# Fitting a nanobody around a loop tryptophan

A tryptophan stands out in one loop of the target, a CVNH domain-containing protein from Hypocreales, and several side chains of the starting nanobody gather around it. All structures and outcomes here are computed rather than measured, so any effect on binding may be mistaken.

Target sequence: MKYSAIILSAGLVATAAAKDVSVCKGTGFTECIPITSAWTCDNLESKDGRPFVSGKVTSWGSCDIFSKSGCTGISNTVDTDGWSKFPFDVLSIRC

Starting nanobody: EVQLVESGGGLVQTGDSLRLSCAASGSTSRIKDMAWFRQAPGKQRELVARVSSRGTTAYADFAKVRFTISRDTAKQTVYLQMSSLRPEDTAVYYCAVSGGRLDYWGQGTQVTVSS

Backbone model:
């Protein structure tokens, strides 16, 4: 598997794990592609140049979304409820 | 920082019910998703159920009929009601919460179902 086993300890453990996300070129979750993203920044590639304007986490949990490549610019959170319209065009993501 | 306190595990018999609870405390305002995972001996951790901040739920196939996840947003507490328990449900059950890119995990609570 891509990620480590959960480390169990006497205290609280926080781990980052890869998450599945659907990012879409149409509002309302239309024209979507699946991506897998983890704790490092992932730039979203659009083959036809159209921006990603909606999306949601499809596995579990949440991720940070960014308006510029390299996880820079304006940021917000995407979760399993998602955004039927992102608050900005999303160019990168970090889960 | 988020701290998670799990409770409700134990030893039960096939057919019994259990209710697991997990209370989140600390910097909880940014929590978006809460979930239960489980890990049986020799197996990888698997998602049991998740619930969003708006209350939208999803379940693993094995849990759809017998388990119910719920969330009290005011208390930032997530529950897992398990019914008709079977020996194959024996596992350590972990509470997890996610906010932004940060995930927090509880220490786990053992559920053991005897035949």
């Amino acid at each position: 598997m891509k990620y480590s086993a959960i480390i169990l300890s006497a205290g609280l453990v926080a781990t980052a794990a890869a998450k599945d996300v659907s990012v879409c070129k149409g509002t309302g979750f239309t024209e979507c592609i699946p991506i897998t993203s983890a704790w490092t920044c992932d730039n979203l590639e659009s083959k036809d140049g159209r921006p990603f304007v909606s999306g949601k986490v499809t596995s579990w949990g949440s991720c940070d979304i960014f308006s510029k490549s390299g996880c820079t610019g304006i940021s917000n959170t995407v979760d399993t409820d998602g955004w039927s319209k992102f608050p900005f065009d999303v160019l990168s993501i970090r889960c | 920082e988020v701290q998670l306190v799990e409770s409700g595990g134990g030893l039960v018999q096939t057919g019994d019910s259990l209710r697991l609870s997990c209370a989140a405390s600390g910097s909880t305002s940014r929590i978006k998703d809460m979930a239960w995972f489980r890990q049986a001996p020799g197996k990888q951790r698997e998602l049991v159920a998740r619930v969003s901040s708006r209350g939208t739920t999803a379940y693993a196939d094995f849990a759809k009929v017998r388990f119910t996840i719920s969330r009290d947003t005011a208390k930032q507490t997530v529950y897992l009601q398990m019914s008709s328990l079977r020996p194959e449900d024996t596992a350590v059950y972990y509470c997890a919460v996610s906010g932004g890119r940060l995930d927090y995990w509880g220490q786990g609570t053992q559920v053991t179902v005897s035949s």

Numbering runs sequentially along each chain, without an antibody scheme. The tryptophan is target W60, flanked by S59, G61 and S62, with acidic D79 and D81 in another loop. Every swap is in the nanobody, and each round is compared with the current lead, initially the starting design.

## Round 1: A35V, S53R

With A35V in CDR1 and S53R in CDR2, the design ranks worse. V35 still touches target W60, and R53 forms a salt bridge with target D79, which serine only grazed. However, the pose shifts, and binder S98 and G99 lose contacts with target K19, W60 and S62. Those losses may outweigh the new bridge.

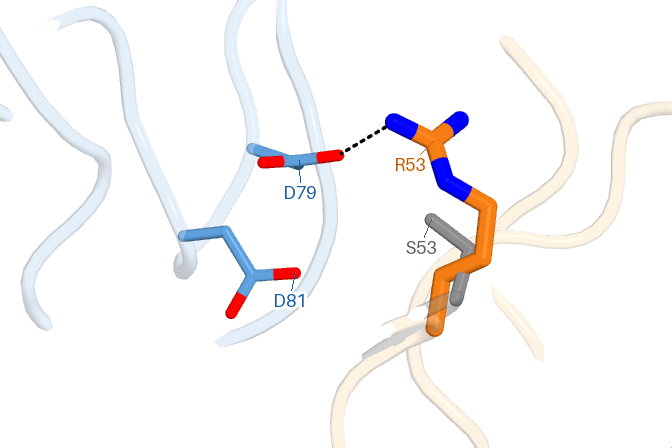
S53R near target D79 and D81, with the old side chain gray, the new one orange and target residues blue. These views use one predicted model apiece and draw its polar contacts as dashes; the discussion ignores those that don't recur across predictions.

## Round 2: R50Y, S98F, R101N, D103I

R50Y in CDR2 plus S98F, R101N and D103I in CDR3 bring a large predicted loss. No reliable pose emerges. In the lead, binder S98 hydrogen-bonds to target K19 and D103 forms a salt bridge with it. Phenylalanine and isoleucine side chains can do neither, though four simultaneous swaps obscure the cause.

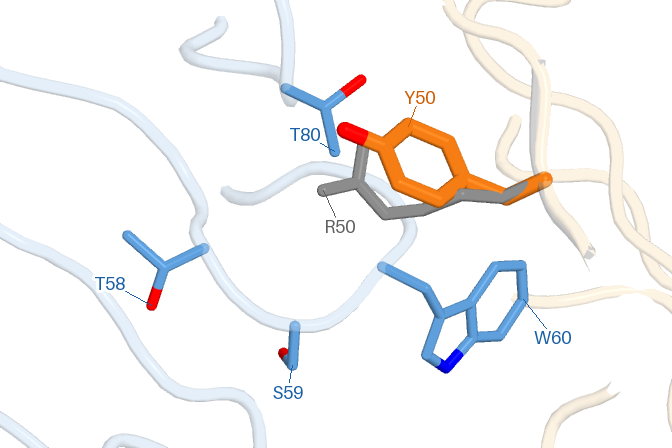
R50Y by target S59, W60 and T80, with the variant laid onto the earlier pose.

## Round 3: R54K, S98K, D103L, Y104F

Computed binding goes down sharply with R54K in CDR2 and S98K, D103L and Y104F in CDR3. The complex cannot be modelled with confidence. Removing the binder's acid at 103 while adding a lysine near target K19 could turn attraction into repulsion.

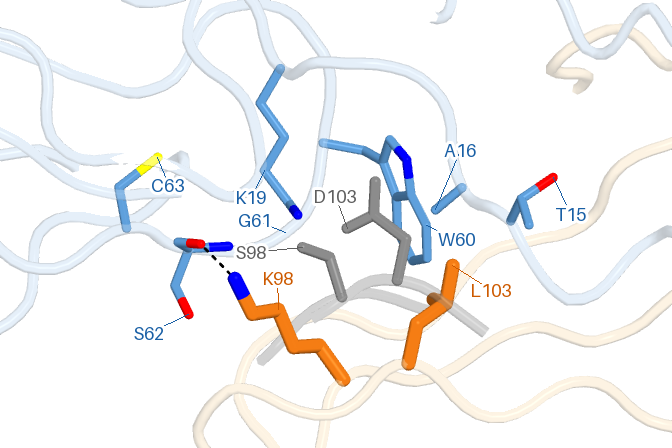
S98K and D103L near target K19, W60 and S62.

## Round 4: D33I, S52N, G100P, D103S

The variant with D33I, S52N, G100P and D103S ranks far worse, and its placement is uncertain. In the lead, CDR1's D33 hydrogen-bonds to target T80 and the G61 backbone, which an isoleucine side chain cannot do. Proline also lacks a backbone NH and may disturb binder G100's bonds to target S62 and C63.

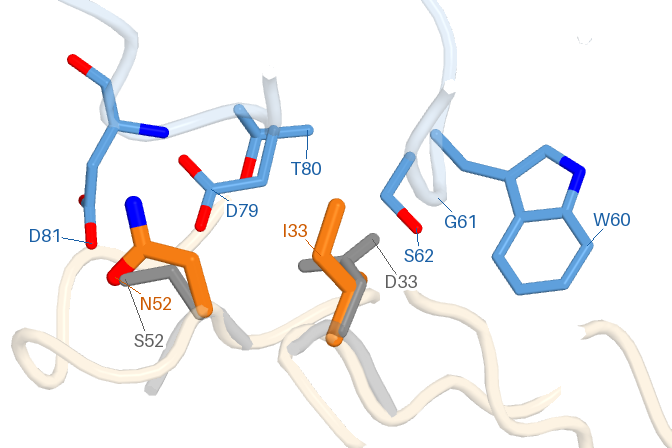
D33I and S52N by target G61, T80 and D81, with the variant laid onto the earlier pose.

## Round 5: S52Y, A96M

S52Y in CDR2 and A96M in CDR3 give a large predicted loss, leaving no dependable pose. Binder S52 had hydrogen-bonded to target D81, while A96 lay against target W60. Both replacements are much bigger, so crowding is plausible at either site.

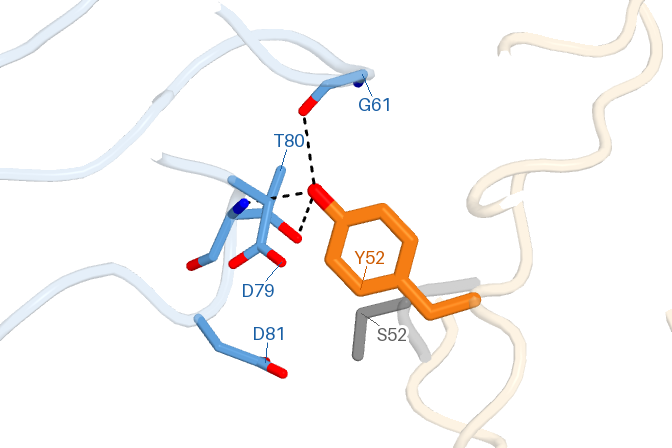
S52Y beside target D79, T80 and D81.

## Round 6: D33N, S98D

After D33N and S98D, computed binding goes down steeply. The model settles on no clear arrangement. Asparagine keeps the shape of binder D33 but trades a hydrogen-bond acceptor for a donor. Aspartate at 98 might seem suited to target K19, yet it puts charge beside the W60 ring. Either could be responsible.

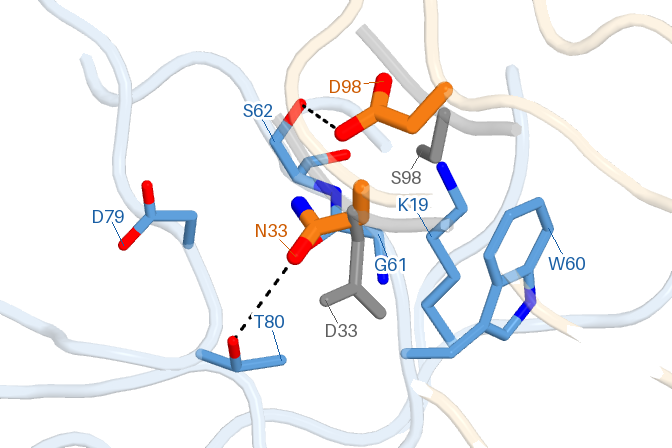
S98D and D33N around target K19, W60, G61 and T80.

## Round 7: R50Y, R101W

Pairing R50Y with R101W ranks better, and both swaps enter the current lead. Binder R101 had sat close to the like charge of target R94. Tryptophan removes that repulsion, keeps the contacts with target D64, R94 and C95, and reaches A16 and W39, suggesting that this patch suits a broad, neutral ring.

Y50 keeps the hydrogen bond to the target S59 backbone and stays against W60 and T80, but gives up arginine's bond to T80. As the pose shifts, binder R30 engages target D64 and T77, and binder D33 meets W60. Neither swap earns sole credit, but R50Y is evidently tolerable without its round 2 partners.

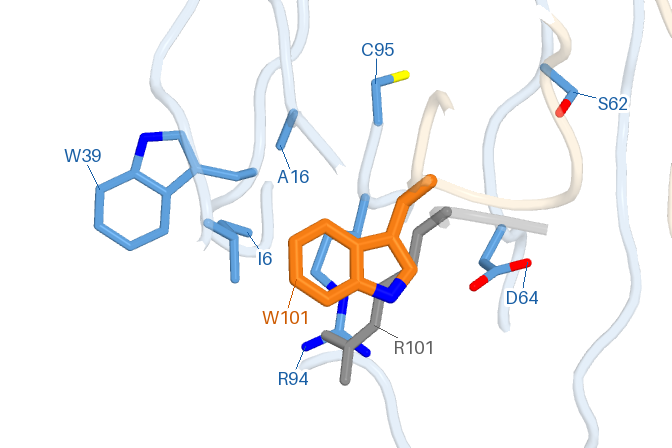
R101W among target A16, W39, D64, R94 and C95.

## Round 8: D33S, A96L, D103E, Y104E

A large predicted loss follows D33S, A96L, D103E and Y104E. No trustworthy pose remains. Glutamate preserves the charge at binder 103, but its extra length may fit poorly against target K19 and W60. The other swaps shorten D33, enlarge A96 beside W60 and remove the ring touching target A14.

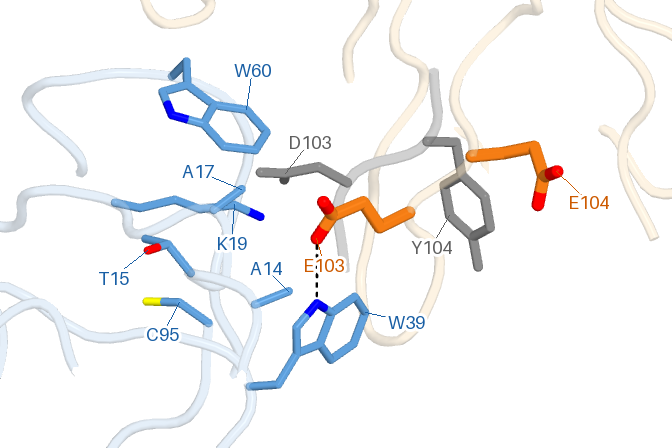
D103E and Y104E near target A14, T15, K19 and W60.

## Round 9: D33T, D103S

Combining D33T and D103S ranks far worse. T33 holds on to target G61 but loses W60 and T80. S103 still touches W60, but its salt bridge to target K19 becomes a neutral hydrogen bond, and the backbone bond to T15 disappears. Small polar substitutes seem to do only part of these aspartates' work.

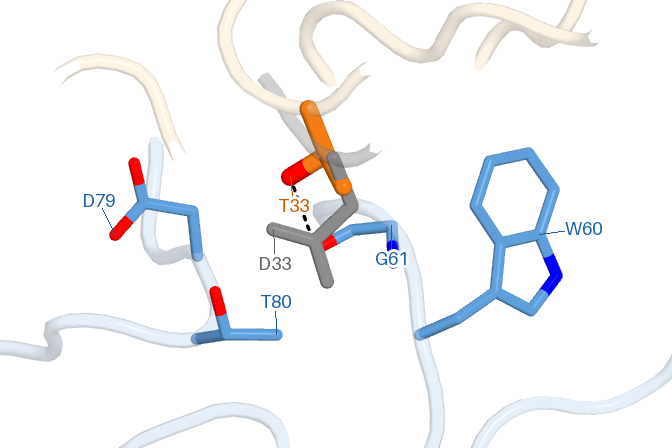
D33T beside target W60, G61, D79 and T80.

## Round 10: K32R, S53R

Computed binding goes up with K32R in CDR1 and S53R in CDR2, and both are carried forward. R32 keeps lysine's contacts with target S62, T77 and D79 and adds a salt bridge to D79, a plausible source of the gain. R53 only brushes target D81, without its round 1 bridge. Binder D33 no longer sits close to the like charge of D79, while S98 and G99 each lose a bond to target S62.

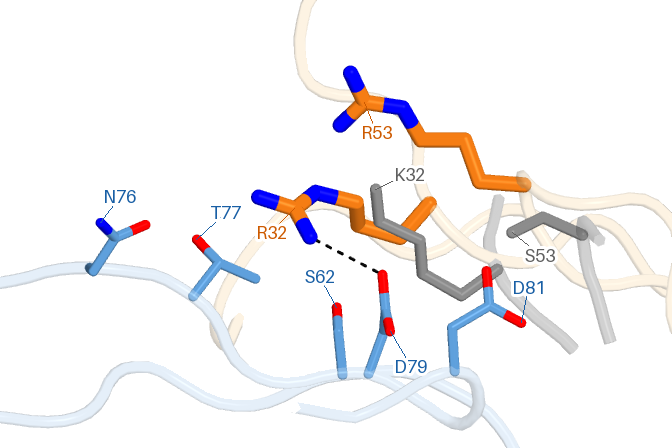
K32R and S53R near target S62, T77, D79 and D81.

## Round 11: S29F, R32H, T56N, G99I

S29F, R32H, T56N and G99I produce a predicted gain, and all four join the current lead. H32 replaces the salt bridge to target D79 with a hydrogen bond, keeping its other contacts. In CDR2, N56 hydrogen-bonds to target D81, which threonine scarcely reached. The backbones of binder R53 and G100 also gain bonds, to target D81 and C63 respectively.

This richer network may offset binder D33's renewed closeness to D79. F29 has no steady contact and I99 only skims target S62, so contacts do not explain any part they play.

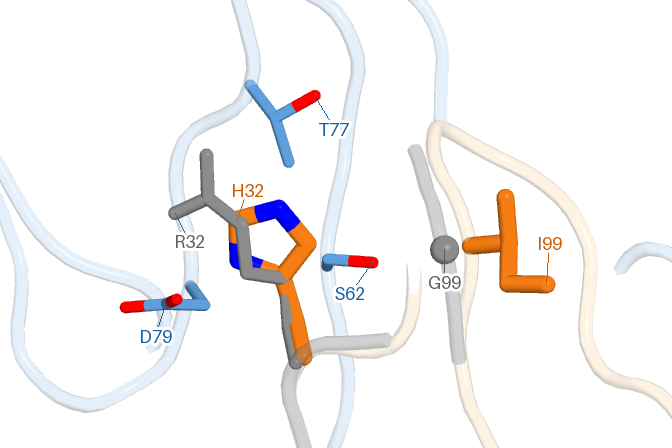
R32H and G99I by target S62, T77 and D79, with the old binder laid onto the new pose.

## Round 12: A35D, A96L, S98P, I99G

The design carrying A35D, A96L, S98P and I99G ranks far worse and cannot be placed reliably. Binder A35, A96 and S98 all line target W60 in the lead. They now bring it charge, bulk and a rigid backbone, and proline removes the hydroxyl available to target S62. Any of these might disrupt the fit.

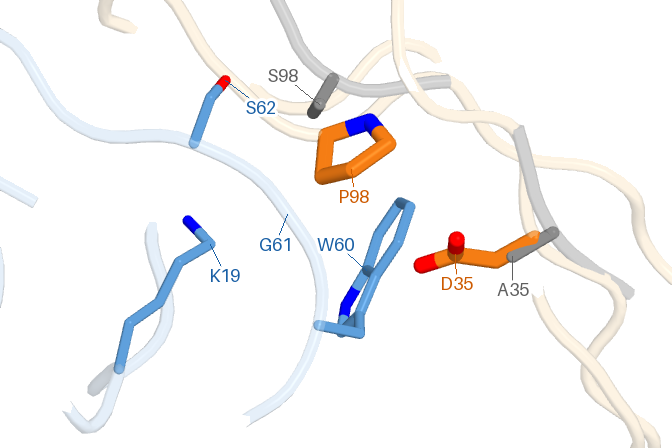
S98P and A35D around target W60, G61 and S62, with the variant laid onto the earlier pose.

## Round 13: D33G, R54I, G100A, Y104H

D33G, R54I, G100A and Y104H send computed binding far down. G33 loses the bonds to target G61 and T80 and hardly reaches W60, while H104 only grazes target V13 and A14. I54 and A100 retain their predecessors' backbone bonds, which points suspicion toward 33 and 104. A new salt bridge from binder R53 to target D79 does not compensate.

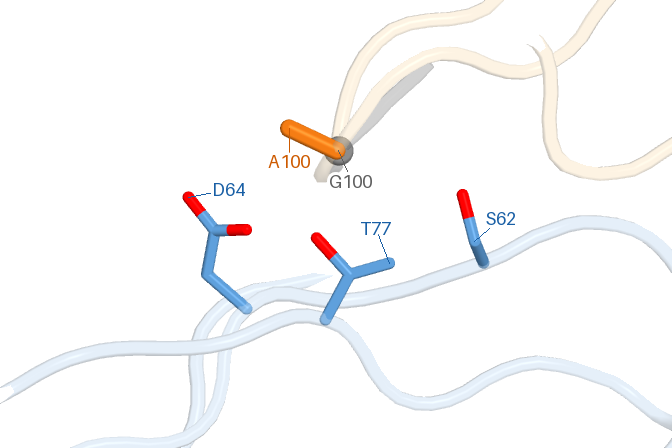
G100A near target S62, D64 and T77.

## Round 14: R54G, V97M, W101Y, D103Y

R54G, V97M, W101Y and D103Y amount to a large predicted loss. The smaller Y101 loses target A16 and D64, and Y103 rests against target K19 without a salt bridge. G54 keeps only its backbone bond to target D81, and M97, like valine, is marginal to W60. The pose shifts and binder H32 loses contacts too, so the damage appears widespread.

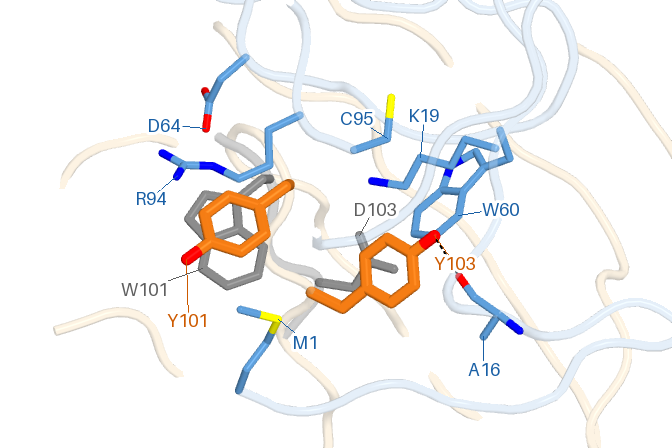
W101Y and D103Y near target K19, W60, R94 and C95, with the old binder laid onto the new pose.

## Round 15: H32N, A96Y

With H32N and A96Y, the nanobody ranks far worse. N32 loses target D79 and only brushes S62 and T77. Y96 touches target W60, but the pose moves and binder D33 and A35 lose that ring. The tyrosine may be wedging them away, consistent with the earlier large residues at 96.

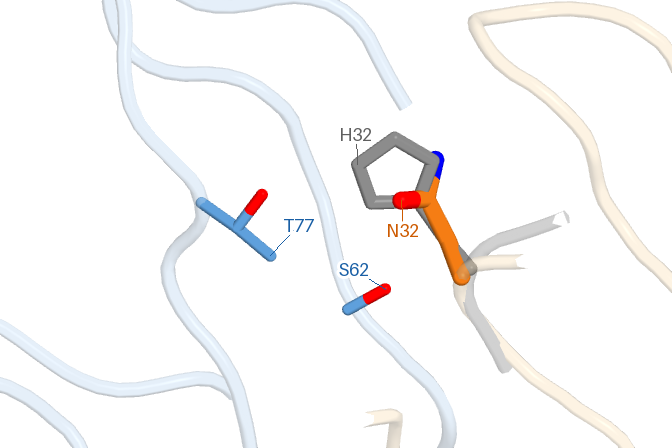
H32N near target S62 and T77, with the old binder laid onto the new pose.

## Round 16: S52Y, D103S

S52Y with D103S gives a steep predicted loss and no credible pose. The swaps replace the serine bonded to target D81 with a bulky ring and remove the charge paired with target K19. Both have appeared only in losing combinations, so their effects remain inseparable.

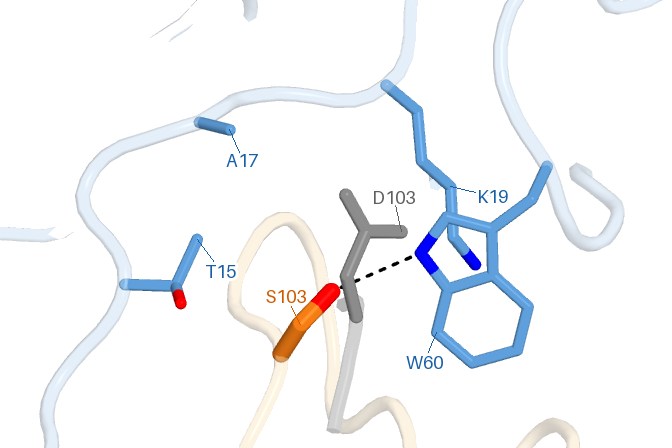
D103S beside target T15, K19 and W60.

## What the target favors

The best design is the round 11 lead, which ranks far better than the start and has a confidently predicted interface. It carries S29F, K32H, R50Y, S53R, T56N, G99I and R101W.

Final nanobody: EVQLVESGGGLVQTGDSLRLSCAASGSTFRIHDMAWFRQAPGKQRELVAYVSRRGNTAYADFAKVRFTISRDTAKQTVYLQMSSLRPEDTAVYYCAVSIGWLDYWGQGTQVTVSS

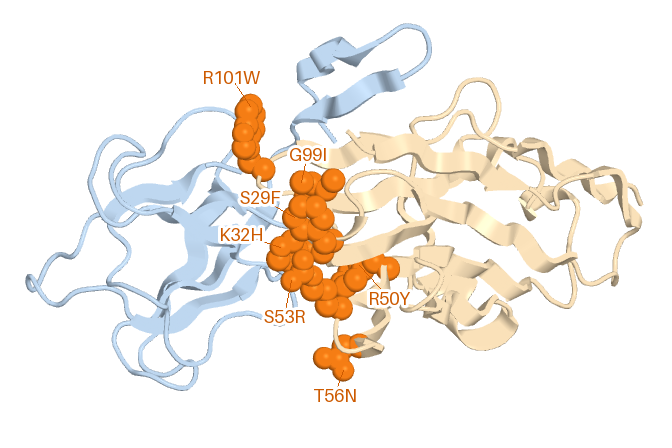
The final complex, with the target pale blue, the binder pale orange and side chains that differ from the start as orange spheres.

Since no swap is tested alone, these preferences are inferences. Around target W60, the predictions favor small binder residues at A35, A96 and S98, alongside aromatic F37 and Y50. They favor aspartate at 33, bonding to target G61 and T80, and at 103, pairing with target K19. Every variant that alters either aspartate ranks far worse.

The predictions also favor tryptophan at binder 101 for the patch around target W39 and R94, and histidine or arginine at 32 for target D79. Target D81 suits compact hydrogen-bond donors at binder 52 and 56, supported by the CDR2 backbone, while binder G100 offers its backbone to target S62 and C63.

They disfavor bulk at binder 52 and 96, bulk, charge or proline at 98, and new salt bridges that come at the expense of contacts around target W60.